# Packing a two-helix binder against a proline-rich surface

Proline poses an awkward problem for a binder. Its ring offers a small greasy face, but its backbone nitrogen has no hydrogen to donate. The site studied here, on isochorismatase from Paenibacillus, is rich in prolines (Pro66, Pro72, Pro78, Pro82), with glycines between them and acidic Asp24, Glu69 and Glu79 nearby. A binder must cover the greasy patches while coping with exposed backbone and negative charge.

The binder was a small protein with two helices joined by a loop. Every structure and every outcome below was computed by prediction at the binding interface; none was measured in a laboratory.

Target sequence: MEKRGNKTALLVVDVQVAPFIWKDYGGPELYRGGELIGTLSGLMKRAREAGAPVIYIRHTEEPGTPRGEGGPIWHVHPEIAPLPGDPALNKSHADPFLGTGLHELLQELGVGRLVITGVQTEYCVDTACRSAFGLGYRVTLVTDGHTTFDSEVLKAQQIIAHHHTVLGGLFAELREAGEVQFAAS

Starting binder sequence: QEKVTKKEFFKVFKEAIKVFLELEKAGKIDGNDDILDEVFDIAIEVNEENLEESYKKLKKILEKLKKLKQ

Predicted structure:
Amino acid sequence: MEKRGNKTALLVVDVQVAPFIWKDYGGPELYRGGELIGTLSGLMKRAREAGAPVIYIRHTEEPGTPRGEGGPIWHVHPEIAPLPGDPALNKSHADPFLGTGLHELLQELGVGRLVITGVQTEYCVDTACRSAFGLGYRVTLVTDGHTTFDSEVLKAQQIIAHHHTVLGGLFAELREAGEVQFAAS
Amino acid sequence: QEKVTKKEFFKVFKEAIKVFLELEKAGKIDGNDDILDEVFDIAIEVNEENLEESYKKLKKILEKLKKLKQ
Repeated sequence: MEKRGNKTALLVVDVQVAPFIWKDYGGPELYRGGELIGTLSGLMKRAREAGAPVIYIRHTEEPGTPRGEGGPIWHVHPEIAPLPGDPALNKSHADPFLGTGLHELLQELGVGRLVITGVQTEYCVDTACRSAFGLGYRVTLVTDGHTTFDSEVLKAQQIIAHHHTVLGGLFAELREAGEVQFAAS
Repeated sequence: QEKVTKKEFFKVFKEAIKVFLELEKAGKIDGNDDILDEVFDIAIEVNEENLEESYKKLKKILEKLKKLKQ
């Protein structure tokens, strides 16, 4: 059987307190983090109005650490917190499918397309796009729905633009948040 | 008197998290672990209708956290 689900889900990868607070400790600033939150808030509203699942992925480190489950900077950013009944899965690797049950959840929900958002562009977002594509999902990467930090080599906006070129060529359809449709196909 | 904005609210939220982390690292948060839940409950529930009330609650919690540092 080669049938795929016909529903679309919004995947929100690792949009937790940690990347938004590093600047307050002398660390890097998340490129356009405030705009990201606004974009995701609007996208989530539209997904829910269309009956599309909103699925959260939370990167989770060792228990009892600040980024461990329940820790102060582990939580999803409160402005976009999960609603009751929203699926939320913990992961310990870059790949949101690895050891999380995400694939099984998507199959149970009848999902065949993932609309991917999150942090960081070149790590967990990149991995999510490639892994979802490899598992047979149709992938939409929201071009204004992910971000990252400057690296030693590239500025965040260069990393983002580069990944649009790489991922949009082989792995994902590119769409701005305002162009994303959640209706079943 | 100017009204509180969401930006100002979340600035205080981040400061509360920062002070909490400092207290936890210093071993000064013992017996007050539920403060973190309270901070997040307020931030999750904040909206335009309750923004000023939520801000006052959060500022009160921040003052409590700062007293624990003393």

In the starting model, binder Phe10, Phe13, Ile17, Phe20 and Leu21 on helix 1 faced the target, as did Leu36, Phe40, Ala43 and Ile44 on helix 2. Each variant below was compared with the parent sequence, meaning the best design up to that point.

## Both helices around Pro72

The first variant carried E24Y and L36V. Binder Glu24, near the end of helix 1, only grazed target Pro72, while Leu36 on helix 2 packed against that same proline. Against the parent sequence, this variant was predicted to be better, and it became the new parent. Tyr24 now lay against Thr65 and Pro66, and Val36 kept Pro72. Phe40 also gained Pro72 and Pro78, although Phe13, Ile17 and Lys18 each lost a contact. An aromatic ring probably suited Pro66 better than a charged carboxylate, but the two changes were not separated.

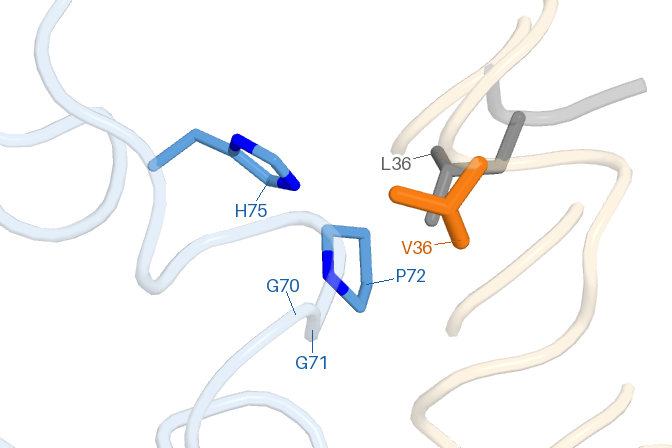
Close-up of L36V, with the old side chain in gray, the new one in orange and target residues Gly70, Gly71, Pro72 and His75 in blue. The close-ups each come from a single predicted structure, whose polar contacts are dashed; the text follows the consensus of the predictions, so the two can differ.

Next came I17L and V36H. Ile17, midway along helix 1, and Val36 both packed on Pro72. The double variant was predicted to perform far worse than the parent sequence, which therefore stayed. The model gave no trustworthy placement, so no new contacts can be read. Histidine's polarity may have suited the greasy spot poorly, but the blame cannot be divided.

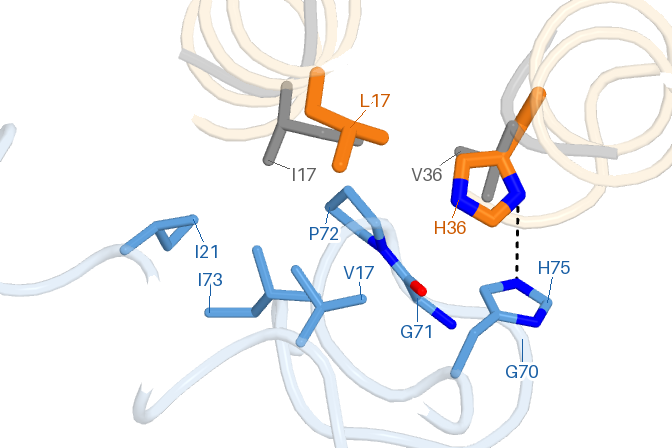
Close-up of V36H and I17L beside target Ile21, Pro72 and His75.

The next variant combined Y24W with V36I. Tyr24 covered Thr65 and Pro66; Val36 covered Pro72. Predicted binding held about steady, and the parent sequence was kept. Trp24 reached Gly64 and Pro72 as well, and Ile36 stayed on Pro72. Ile17 regained Ile21 and Leu21 gained Pro72, but Phe40 lost Pro78. Wider contact in one place may have been offset by that loss.

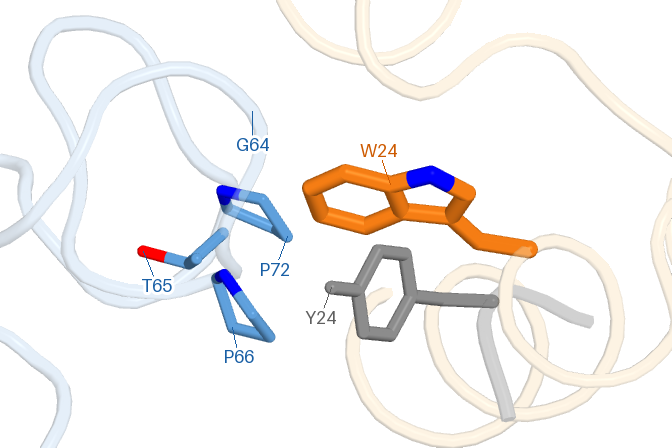
Close-up of Y24W beside target Gly64, Thr65, Pro66 and Pro72.

## Pro78 and the middle of helix 1

F40L and I44M were tried together on helix 2. Phe40 was a hub, touching target Val17, Pro72, His75 and Pro78, and Ile44 packed on Pro78 and Ala81. Against the parent sequence, the pair was predicted to be far worse and was dropped. With no reliable pose, its contacts remain unknown. Leucine lacks the flat ring that had spanned several target residues, which may have mattered.

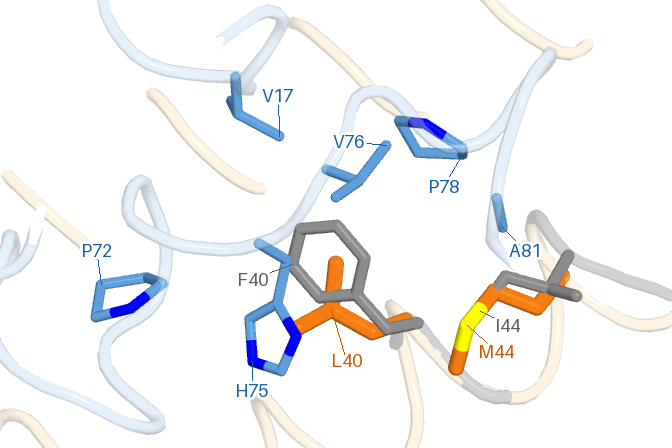
Close-up of F40L and I44M beside target Val17, Pro72, His75, Pro78 and Ala81.

Helix 1 was then altered with F13L and I17R. Phe13 packed on Pro78, and Ile17 on Pro72. This form was predicted to perform far worse than the parent sequence, which carried on unchanged. Again the docked arrangement was too uncertain to interpret. Placing arginine's charge where a greasy side chain had packed is a plausible cause, though F13L was never tested alone.

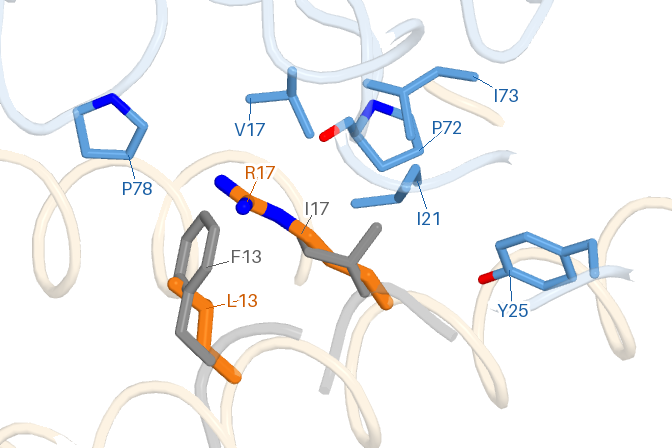
Close-up of I17R and F13L beside target Val17, Pro72 and Pro78.

K14H and L21I followed. Lys14 formed a salt bridge with target Asp24, while Leu21 packed on Tyr25 and Pro66. Predicted binding deteriorated greatly, and the parent sequence stayed in place. His14 found no lasting partner on the target, Ile21 kept only Tyr25, and Lys18 lost its backbone hydrogen bond to Tyr25. Histidine is mostly uncharged at neutral pH, so a weaker attraction to Asp24 is one likely factor.

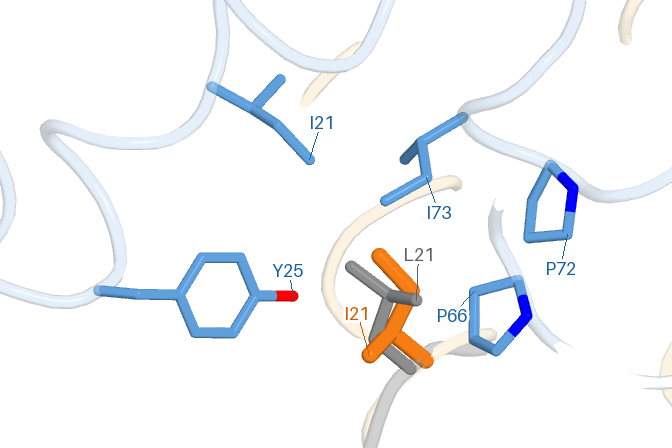
Close-up of L21I beside target Tyr25, Pro66 and Pro72.

## Position 24 and the connecting loop

Y24W returned, this time with N32L. Tyr24 still lay on Thr65 and Pro66, and Asn32, in the loop between the helices, lightly brushed Glu69 and Gly70. Against the parent sequence, this variant was predicted to be worse, and it was not adopted. Trp24 spread over Gly64, Thr65, Pro66 and Pro72, and its side chain hydrogen-bonded to the backbone of Gly64. Yet Leu32 made no steady contact and Ile17 lost Pro72. Since Y24W had roughly held level in other company, N32L is a suspect, not a proven culprit.

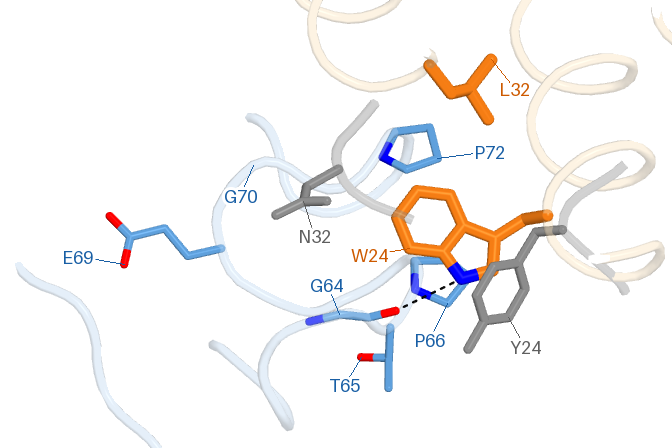
Close-up of Y24W and N32L beside target Gly64, Pro66, Glu69, Gly70 and Pro72.

I17M was paired with Y24R. Ile17 packed on Pro72, and Tyr24 on Thr65 and Pro66. The pair was predicted to perform far worse than the parent sequence, which remained the reference. No dependable interface emerged. Arginine would have replaced an aromatic ring with a flexible charged chain, a likely poor trade beside a proline, but I17M may have contributed.

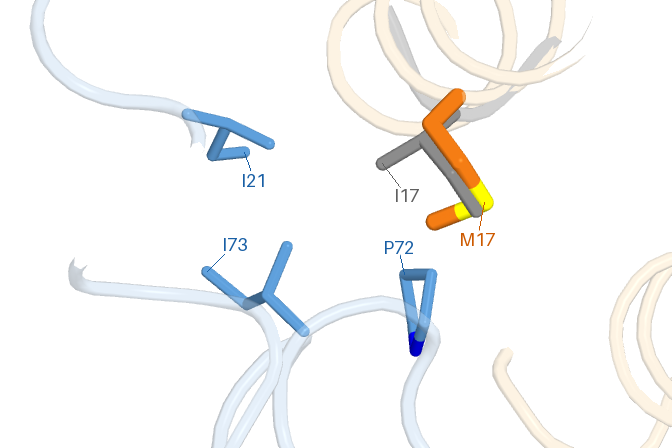
Close-up of I17M, laid onto the parent's pose, beside target Ile21, Pro72 and Ile73.

Y24R appeared again, now with N32V. The ring at 24 had the same two neighbors, and Asn32 the same light touch on Glu69 and Gly70. Predicted binding fell far below that of the parent sequence, so neither change was carried forward. The pose was once more too doubtful to describe. Both variants with Arg24 fared badly, which is consistent with a need for an aromatic side chain there, though each had a second change.

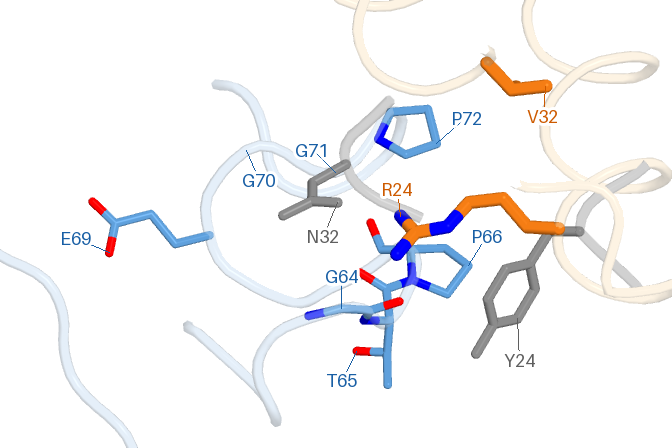
Close-up of Y24R and N32V, laid onto the parent's pose, beside target Thr65, Pro66, Glu69 and Gly70.

K18Q and V36E were introduced together. Lys18 on helix 1 packed on Tyr25 and hydrogen-bonded to it through its own backbone; Val36 packed on Pro72. Against the parent sequence, the variant was predicted to be far worse and was set aside. The model offered no firm contacts. A negative charge at 36, in place of a greasy contact with Pro72, may have been costly.

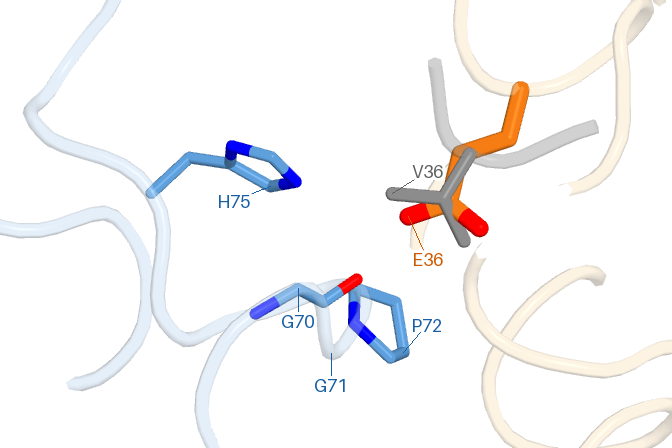
Close-up of V36E beside target Gly70, Gly71, Pro72 and His75.

## Helix 2 at Pro78, helix 1 at Asp24

The next variant held F40Q and I44P. Phe40 still bridged Val17, Pro72, His75 and Pro78, and Ile44 still covered Pro78 and Ala81. It was predicted to perform far worse than the parent sequence, which was retained. No confident interface was left to examine. Proline tends to break helices, so I44P may have disturbed helix 2, while F40Q removed an aromatic ring.

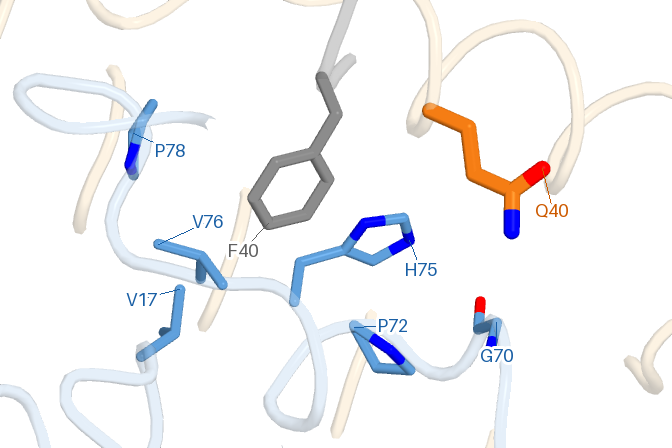
Close-up of F40Q, laid onto the parent's pose, beside target Val17, Pro72, His75 and Pro78.

Attention moved to helix 1 with F10Y and K14I. Phe10 packed on Pro78 and Glu79, and Lys14 held its salt bridge with Asp24. Predicted binding worsened, and the parent sequence stood. Tyr10 kept Glu79 but lost Pro78, and Ile14 made only light contact with Ile21 and Asp24. The Lys6 salt bridge with Glu79 and the Lys18 backbone hydrogen bond also disappeared. Losing charge pairing without gaining solid packing probably hurt.

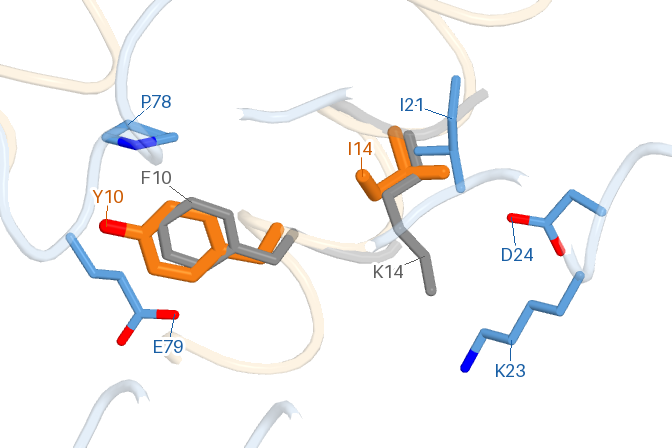
Close-up of F10Y and K14I beside target Ile21, Asp24, Pro78 and Glu79.

F40Y and I44Y then put two tyrosines on helix 2, at the Phe40 hub and at Ile44, the contact for Pro78 and Ala81. Against the parent sequence, this variant was predicted to be better, and it became the new parent. Tyr40 kept Val17, Pro72 and His75, and its side chain hydrogen-bonded to the backbone of Pro72. Tyr44 kept Pro78 and Ala81, added Pro82, and its side chain hydrogen-bonded to the backbone of Val76. Rings that also carry a hydroxyl probably suited a greasy surface with exposed backbone. The changes were not tested separately.

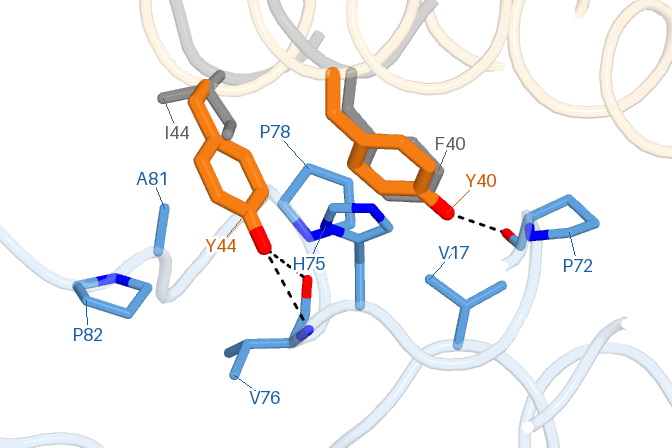
Close-up of F40Y and I44Y beside target Pro72, His75, Val76, Pro78 and Pro82.

## From Tyr25 to the Gly64 loop

K18W and L21Q came next. Lys18 packed on Tyr25, and Leu21 on Tyr25 and Pro66. The double variant was predicted to perform far worse than the parent sequence, which was kept. Its pose could not be trusted. Glutamine's polar end probably made a poor substitute for leucine against these residues, but K18W is equally open to suspicion.

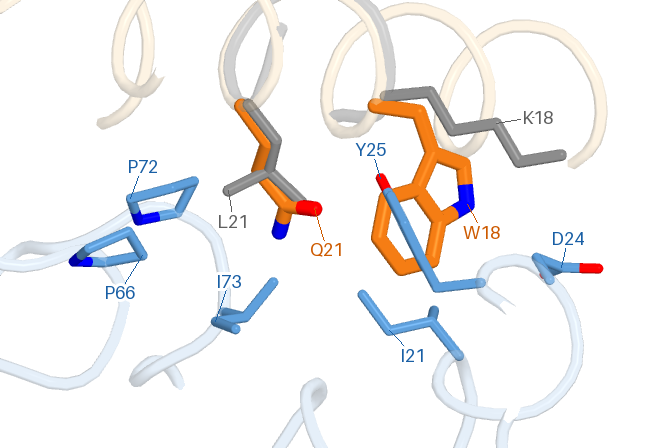
Close-up of L21Q and K18W, laid onto the parent's pose, beside target Asp24, Tyr25 and Pro66.

F10L was joined with V36Q. Phe10 packed on Pro78 and Glu79, and Val36 on Pro72. Predicted binding dropped sharply, and the parent sequence stayed. Leu10 kept only Glu79. Gln36 held Pro72, and its side chain gained a hydrogen bond to the backbone of Gly70, but Ile17 lost Pro72 and Tyr44 lost Pro82. One new hydrogen bond apparently did not make up for the lost packing.

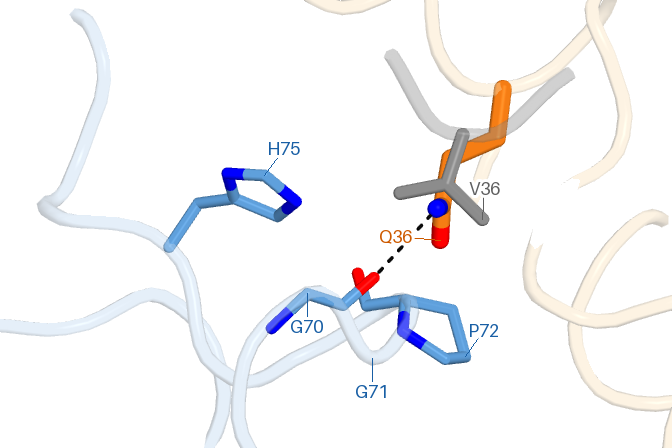
Close-up of V36Q beside target Gly70, Gly71, Pro72 and His75.

F10L recurred with Y40A. Phe10 had the same partners, while Tyr40 touched Val17, Pro72 and His75 and hydrogen-bonded to the Pro72 backbone. Against the parent sequence, the pair was predicted to be far worse and went no further. No clear pose remained. Alanine is too small to replace the ring or its hydroxyl, a likely large part of the loss.

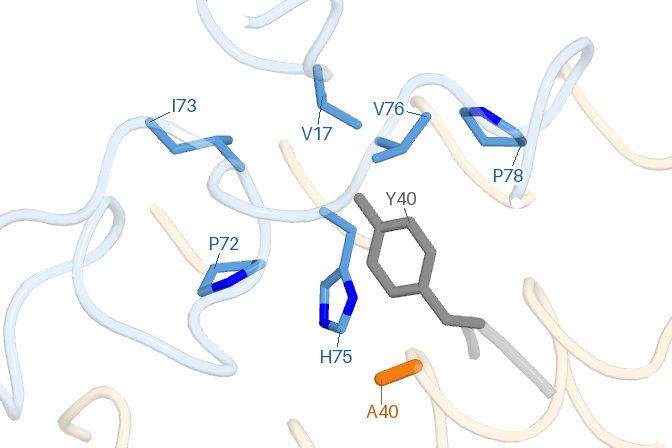
Close-up of Y40A beside target Val17, Pro72, His75 and Pro78.

The following variant combined K14F and G31V. Lys14 made the salt bridge with Asp24, and Gly31, in the loop, shared a backbone-to-backbone hydrogen bond with Gly64. The variant was predicted to perform better than the parent sequence and replaced it. Phe14 packed on Phe20 and His77, while Val31 covered Gly64, Thr65, Pro66 and Pro72. Phe13 regained Val17, Ile17 exchanged Pro72 for Ile21, and the Lys18 backbone hydrogen bond to Tyr25 returned. New greasy contact probably outweighed the lost salt bridge, though the two changes share the credit.

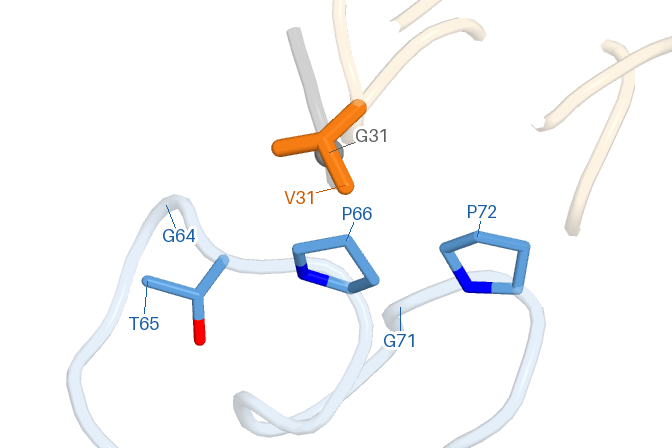
Close-up of G31V beside target Gly64, Thr65, Pro66 and Pro72.

This last variant was the best design overall, predicted to be far better than the starting binder. It carried K14F, E24Y, G31V, L36V, F40Y and I44Y.

Final binder sequence: QEKVTKKEFFKVFFEAIKVFLELYKAGKIDVNDDIVDEVYDIAYEVNEENLEESYKKLKKILEKLKKLKQ

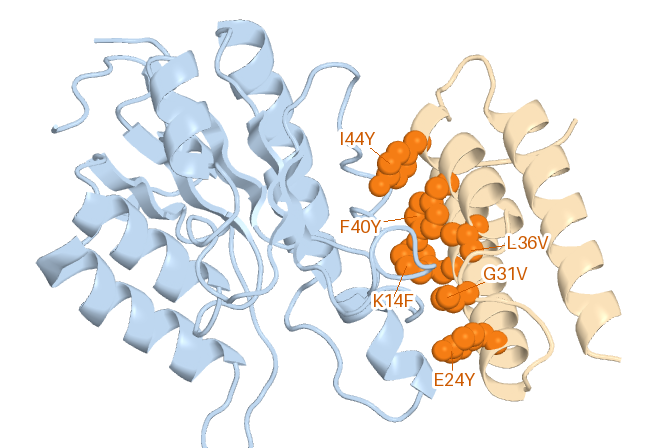
The whole final complex, with the target in pale blue, the binder in pale orange and the side chains that differ from the start as orange spheres.

## What this target wants from a binder

The predictions favor greasy and aromatic side chains spread over the prolines, with hydrogen bonds added where packing is kept. On helix 2, position 40 favors a large ring: phenylalanine served, tyrosine came with an improvement, and every variant with leucine, glutamine or alanine there fell far behind. Tyrosine also looks favorable at 44, while methionine and proline appeared only in failing pairs. Position 36 favors a compact greasy residue such as valine or isoleucine; histidine, glutamate and glutamine all came with large losses.

On helix 1, the predictions favor keeping Phe10, Phe13, Ile17, Lys18 and Leu21, since every variant that altered one of them lost ground, always alongside another change. Position 24 favors an aromatic residue, with tyrosine the safer choice over tryptophan, and arginine is best avoided. Position 14 is subtler: histidine and isoleucine gave up the salt bridge for little contact, whereas phenylalanine gave it up for real packing. In the loop, valine at 31 looks useful against Gly64 and Pro66, and Asn32 is better left alone. Because the changes came in pairs, these are leanings to test, not settled rules.